User: The target is an FAD-dependent pyridine nucleotide-disulfide oxidoreductase from Actinophytocola, possibly just one domain of it.

Target sequence: MTTVDVEVVERLLKSEVEDPVVVLLQGQPQVIAAHEQDTEEYRGALFVASRRSLLDQLGDPRDSPPELERIAAILSDMADRLGA

Starting minibinder: SEVEEAKRELARLIRALAELIKEAASYNPEEYKIVAGFAQEIIEQREKKLKKLEKKEKKKKNN

The predicted pose of the binder on its target:
């Protein structure tokens, strides 16, 4: 099973691409621009979360390691239940 | 068809996320809101992909 860890969450928050999102591709979490979901390279990838929604719901957690760990745990749990 | 398979996958996804939301609600009401928010976005993104696929198949049946 693939786990969304703090490193993935930090990449989502720090990414310079437009509208970054986390997707699962072949069970592996990746941070990409939202429009890349429509490309052949990411065919079959499963959407997990966007930076925009994370910030809207929780505010910016970058300076709080406990919040980063909490978010990673929530996203990992959701990814595991998606059955990818 | 590809559209019908996508519809079945979406239905399965909605049921799986509903179960997760029920679990979150039983543990912590504040966690429920966070999990529900992420689940809603996942469903919306999959619905957008499904609508794009439906338009392609209805208007261009060259595949």

How does the binder sit?

Reply: All structures and binding outcomes here are computed predictions, not laboratory measurements. The binder presents two helices. On the first, L13 touches target L82, L20 lies against target D77, M78 and R81, and E23 pairs with target R81. On the second, F38 nestles among target A49, L54, L75 and M78, while I42 rests on target strand residues F47 and V48, and on M78.

User: The first trial makes L20I, plus K33R and Q45H on the second helix. K33 grazes target Q57, and Q45 leans on target F47. Is this predicted to compromise binding?

Reply: No, it's a predicted improvement, and this becomes the best design so far. I20 keeps target M78 and R81, and R33 still only grazes Q57. H45 stays on target F47 and adds a hydrogen bond to target Q37, which may help, though no substitution is isolated.

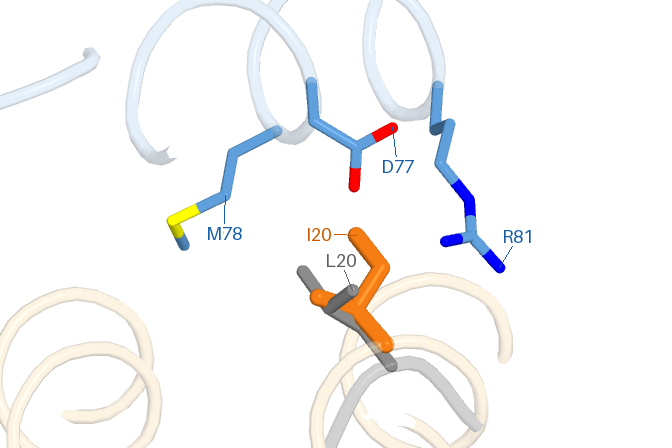
L20I beside target D77, M78 and R81, with the old side chain gray, the new one orange and target residues blue. Throughout, dashed lines are the polar contacts of just the one model drawn; a bond that most other predictions lack is treated as absent in the text.

User: Next come A16L, E23R, E31H and E41R. A16 brushes target R81 and L82, E23 pairs with R81, E31 touches target I74, and E41 meets target F47 and hydrogen-bonds to S50 and S53. Should this outperform the best design so far?

Reply: No, it's predicted to underperform badly, with no reliable placement on the target. Putting arginine opposite target R81 could turn attraction into repulsion, but any of the substitutions might contribute.

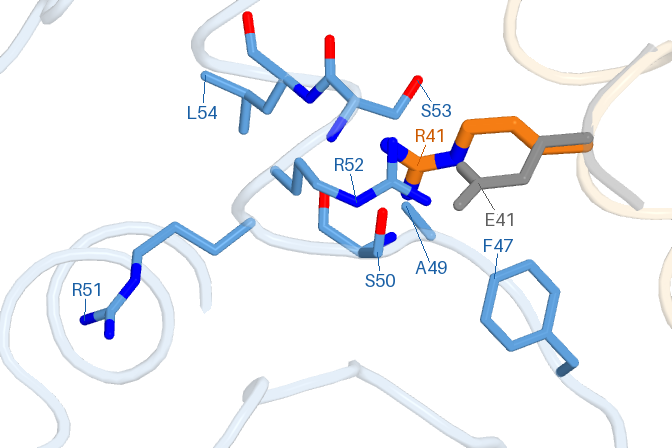
E41R, laid onto the earlier design's pose, near target F47, S50 and S53.

User: Assume E30L, G37K and I42L are introduced. E30 forms a salt bridge with target R70, G37 skims target Q57, and I42 contacts target F47, V48 and L82. Is binding predicted to drop?

Reply: Yes, steeply. With no trustworthy pose, there are no contacts to explain why.

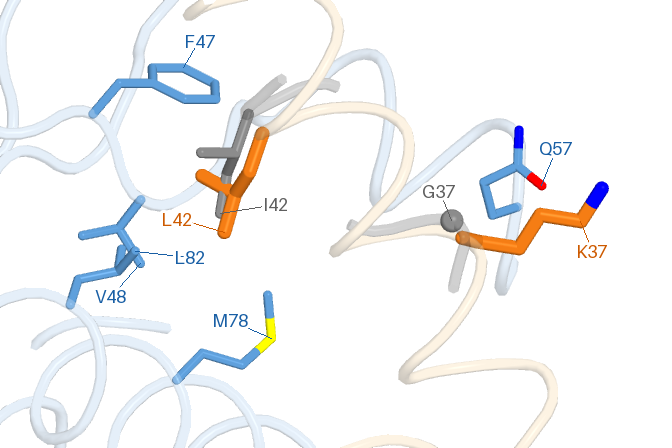
I42L and G37K near target F47, V48 and Q57.

User: Take L13M, E41D and K49R. L13 touches target L46 and L82, E41 bonds to the target serines, and K49 hardly reaches target Q37 and D38. Does predicted binding retain, exceed or fall short of its level?

Reply: It roughly retains it, so nothing carries forward. M13 keeps target L82, the shorter D41 keeps target F47 and S53 but loses S50, and R49 finds no steady partner. The lost contacts appear dispensable.

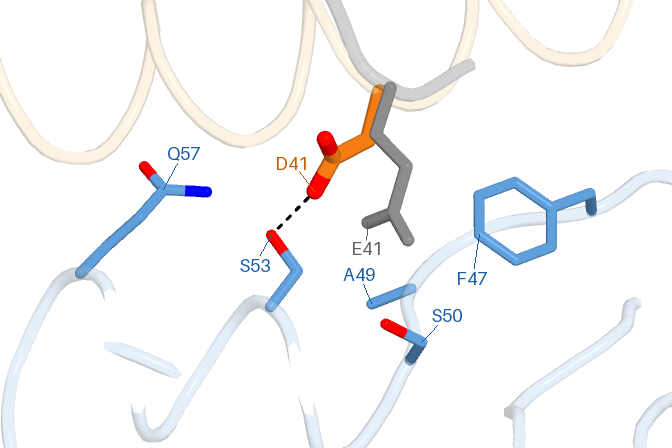
E41D beside target F47, S50 and S53.

User: What is the expected outcome of E30S, V35S and E41D? E30 pairs with target R70, V35 rests on target M78, and E41 bonds to target S50 and S53.

Reply: Probably diminished binding. S30 loses the salt bridge, S35 scarcely reaches target I74 and M78, and D41 holds only S53. A polar serine may suit that greasy surface poorly.

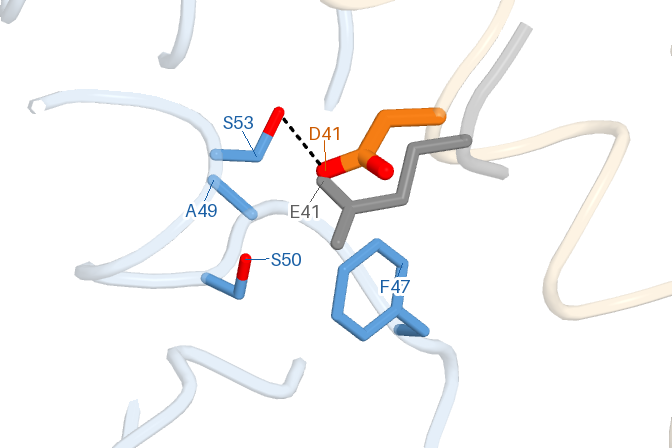
E41D near target F47, A49, S50 and S53.

User: Are L13Y, I20L and F38Y predicted to compromise binding? L13 touches target L46 and L82, I20 meets target M78 and R81, and F38 fills the pocket by target L54 and L75.

Reply: Yes, severely, and no dependable pose emerges. The starting design accommodates L20, so suspicion falls on the tyrosines, whose bulk and hydroxyls may fit these hydrophobic sites badly.

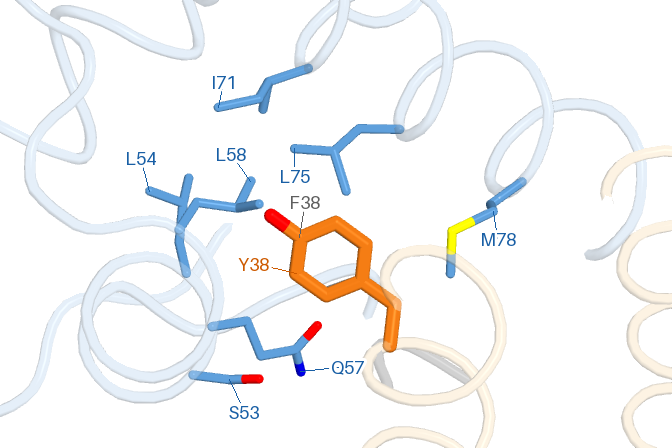
F38Y among target L54, L58, I71, L75 and M78.

User: Should K7R, G37H and E41D together outperform the best design so far? K7 has no steady target partner, G37 skims target Q57, and E41 meets target F47, S50 and S53.

Reply: Yes, they're predicted to outperform it, and all carry forward. R7 stays off the interface and D41 holds only target S53, but H37 lies against target S53, Q57 and L58. Its ring plausibly fills space that glycine leaves empty, even as the salt bridge from binder E30 disappears.

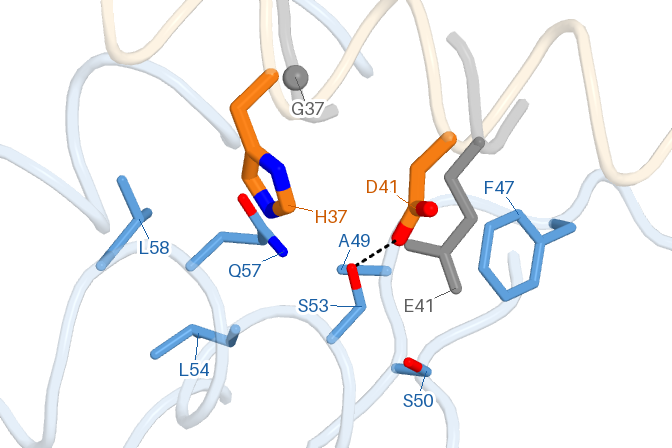
E41D and G37H beside target S50, S53, Q57 and L58.

User: Assume R12H, A16V and V35A. R12 hydrogen-bonds to the backbone of target L82, A16 brushes that residue, and V35 rests on target M78. Is binding predicted to drop?

Reply: No, it's predicted to stay about level, and the variant isn't kept. H12 loses the bond and A35 makes only glancing contact, while V16 settles against target R81 and L82. Gains and losses may cancel.

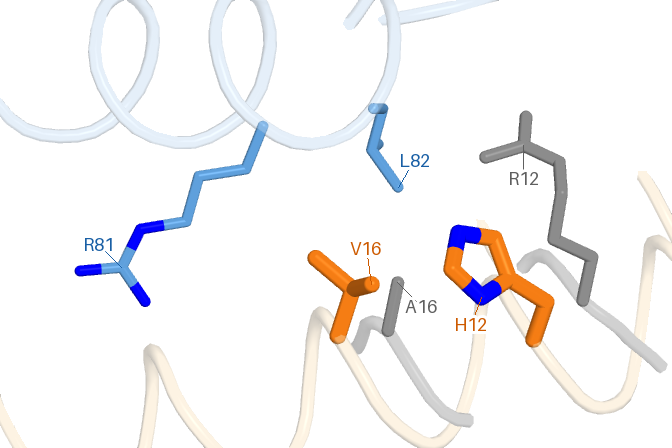
A16V and R12H beside target R81 and L82.

User: Consider R12N, E19A, E31G and D41E. R12 bonds to target L82, E19 grazes target R81, E31 touches target I74, and D41 bonds to target S53. Is binding predicted to hold, rise or fall short?

Reply: It falls short in the prediction. N12 and A19 have no steady partners, G31 hardly reaches target R70 and I74, and E41 meets target F47 and S50. Glycine may cost both packing and helix stability.

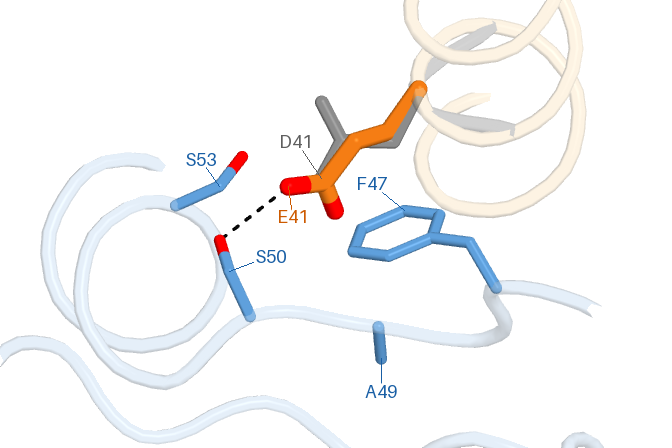
D41E near target F47, S50 and S53.

User: What is expected from E19A, F38Y, D41E and I42L? E19 grazes target R81 and D41 bonds to target S53. F38's pocket now includes target L58 and I71, and I42 lies on target F47 and V48.

Reply: Probably greatly diminished binding. A19 loses contact, E41 gains bonds to target S50, and L42 keeps its neighbors. Y38 loses target L54 and I71, suggesting the pocket dislikes a hydroxyl. Still, F38Y and I42L each appear in another heavy predicted loss, so either could matter.

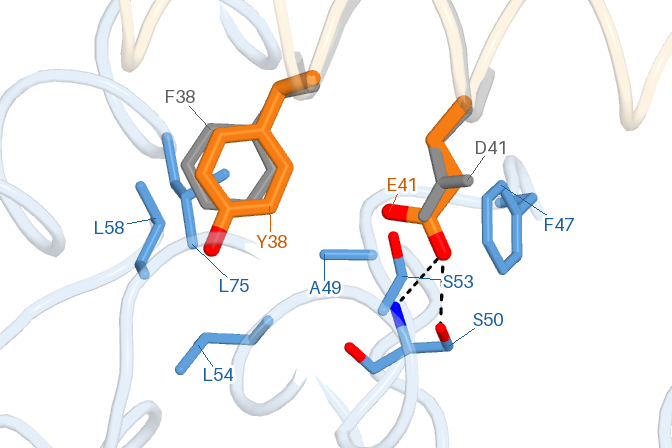
F38Y and D41E with target S50, S53, L54, L58 and L75.

User: Would I20M, E31I and D41E compromise predicted binding? I20 meets target M78 and R81, E31 touches target I74, and D41 bonds to target S53.

Reply: No, they're predicted to roughly match the best design so far, which stays. M20 adds target L82, I31 keeps I74, and E41 regains target F47 and S50. Either acid seems acceptable at binder position 41.

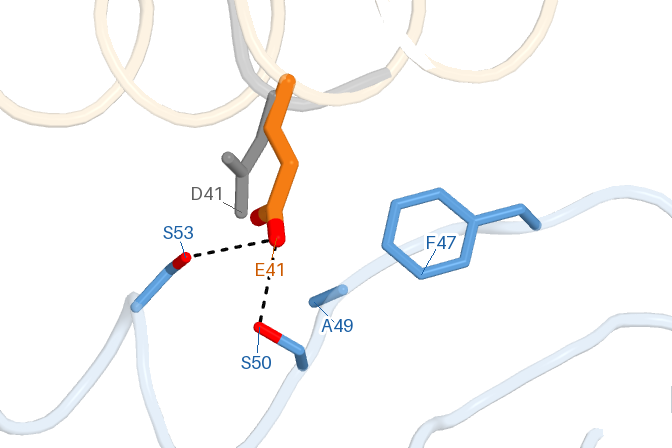
D41E alongside target F47, A49, S50 and S53.

User: Should R12Q, L13A, E31R and I34M outperform it? R12 bonds to target L82, L13 touches target L46 and L82, E31 meets target I74, and I34 spans target L58, R70 and I74.

Reply: No, they're predicted to underperform. Q12 loses its bond, A13 scarcely reaches target L82, and M34 loses target R70. R31 keeps target I74 but brings positive charge near R70. That charge or the thinner packing could be responsible.

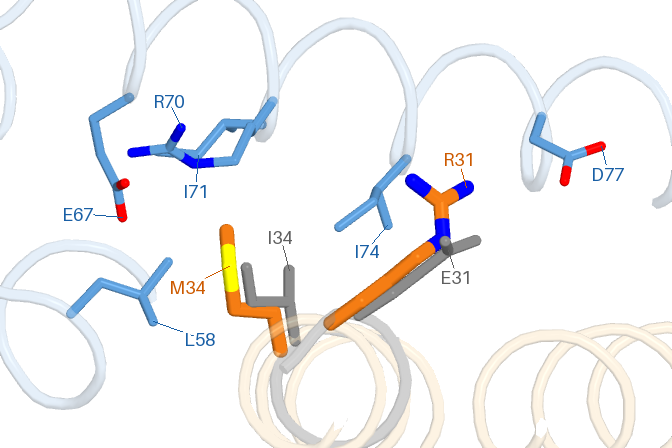
I34M and E31R near target L58, R70 and I74.

User: Assume L13D, A16G and H45R. L13 and A16 sit by target L82, while H45 touches target F47 and bonds to Q37. Is a drop predicted?

Reply: Yes, a large predicted drop. D13 puts a charge against hydrophobic target L82, G16 only grazes target R81, and R45 keeps F47 but loses Q37. Aspartate and glycine may also weaken the binder's first helix.

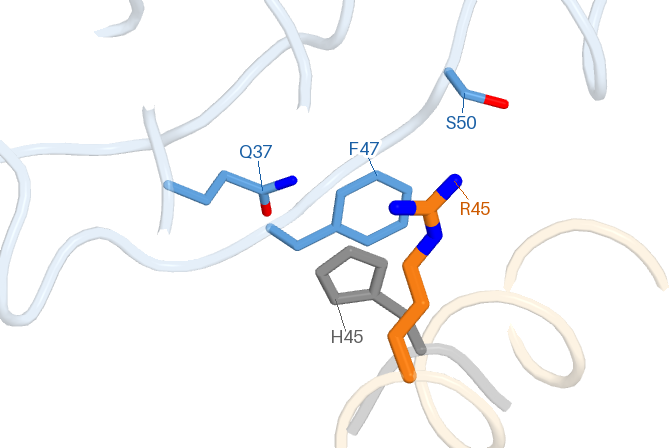
H45R beside target Q37, F47 and S50.

User: Now I34N, H37I and I42N. I34 spans target L58, R70 and I74, H37 meets target S53, Q57 and L58, and I42 covers target F47 and V48. Is predicted binding retained, exceeded or reduced?

Reply: It's predicted to fall far short. N34 keeps only target I74, I37 loses target S53, and N42 loses target V48 despite bonding to F47's backbone. Polar amides probably replace hydrophobic packing poorly.

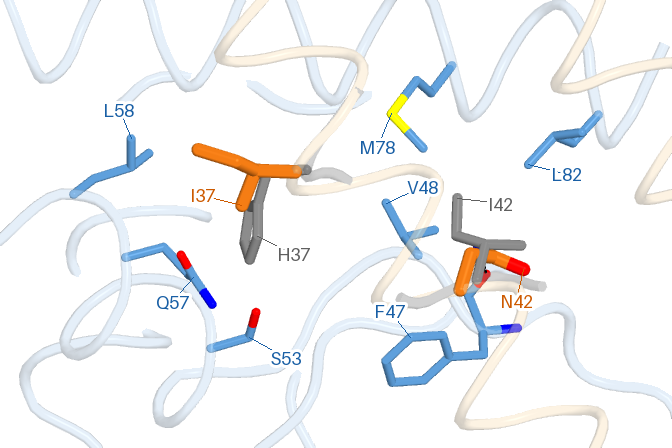
I42N and H37I near target F47, V48, S53, Q57 and L58.

User: What is expected of L13A, I21V, K22S and E44D? Only L13 has steady target partners, L46 and L82.

Reply: Probably diminished binding. A13 just brushes target L82, and the others remain off the interface. Lost packing at binder position 13 is the likeliest cause, though effects on the fold are possible.

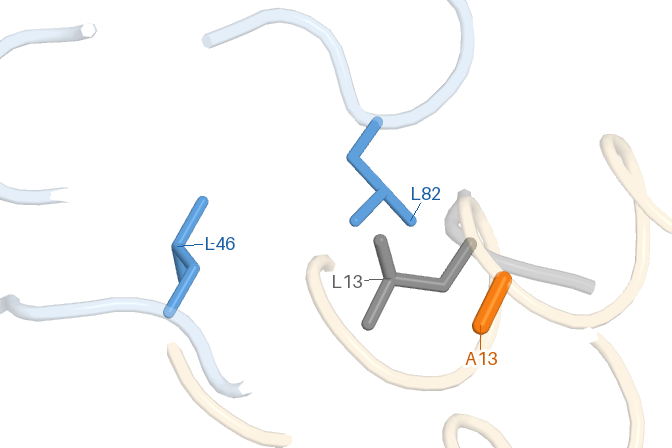
L13A beside target L46 and L82.

User: Are F38L, I42F and H45A predicted to compromise binding? F38 fills the target pocket, I42 covers target F47 and V48, and H45 touches target F47 and bonds to Q37.

Reply: Yes, the predicted loss is large. L38 gains target I74 but loses A49, L54 and I71. F42 trades target F47 for M78 and L82, and A45 loses the hydrogen bond. Leucine may underfill the pocket, and the relocated ring evidently doesn't compensate.

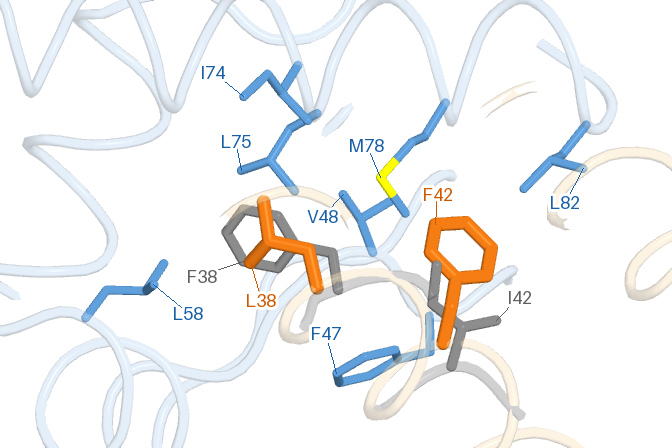
F38L and I42F among target F47, V48, L58, L75 and M78.

User: Should R12H, A16V, E31L and V35A outperform the best design so far? R12 bonds to target L82, A16 brushes it, E31 touches target I74, and V35 rests on target M78.

Reply: Yes, they're predicted to outperform it, and all are kept. H12 loses its bond, V16 meets target R81 and L82, and A35 touches target I74. L31 lies against target R70 and I74. The same set without E31L comes out level, so leucine earns the credit in this background, probably by covering I74 and the hydrocarbon stretch of R70.

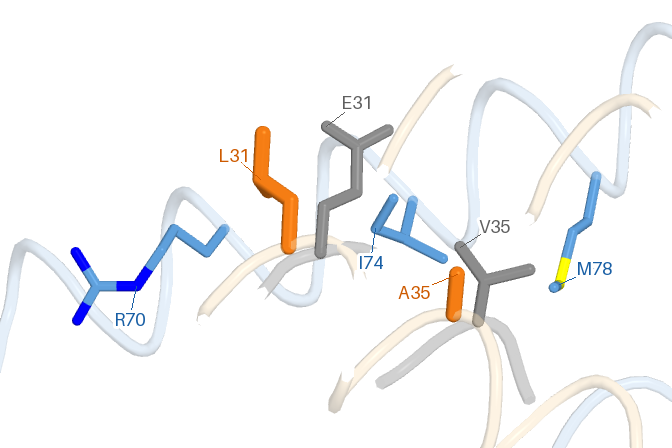
E31L and V35A beside target R70, I74 and M78.

User: Which design is best overall, and what does this target want?

Reply: That last variant, predicted to bind far better than the start, with a confidently modelled interface. It carries K7R, R12H, A16V, L20I, E31L, K33R, V35A, G37H, E41D and Q45H.

Final sequence: SEVEEARRELAHLIRVLAEIIKEAASYNPELYRIAAHFAQDIIEHREKKLKKLEKKEKKKKNN

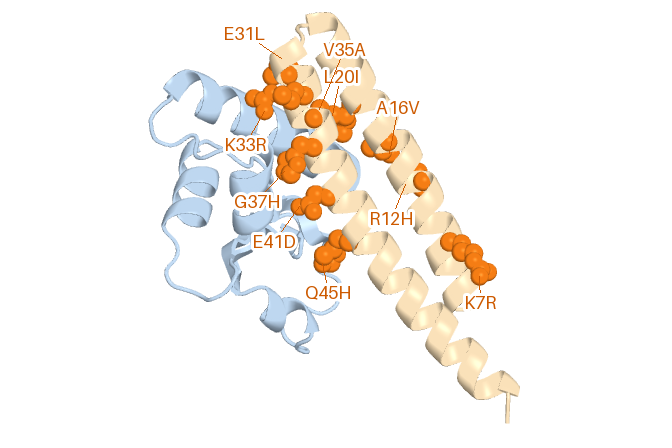
The final complex, with the target pale blue, the binder pale orange and side chains that differ from the start as orange spheres.

The predictions favor a hydrophobic core, with binder F38 in the pocket of target A49, L54, L58, I71, L75 and M78, flanked by I34 and I42. They favor binder L31 over target R70 and I74, and nonpolar side chains at 13, 16 and 20 along target M78, R81 and L82. At the rim, the best design places H37 by target Q57, bonds H45 to target Q37, and pairs E23 and R33 with target R81 and E67. Binder position 41 accepts either acid.

They disfavor tyrosine or leucine at binder position 38, replacing I42, asparagine at 34, serine at 35, and alanine, aspartate or tyrosine at 13. Glycine at 16 or 31 and positive charge facing the target's arginines also look risky. These warnings all come from combined substitutions, so each remains an inference.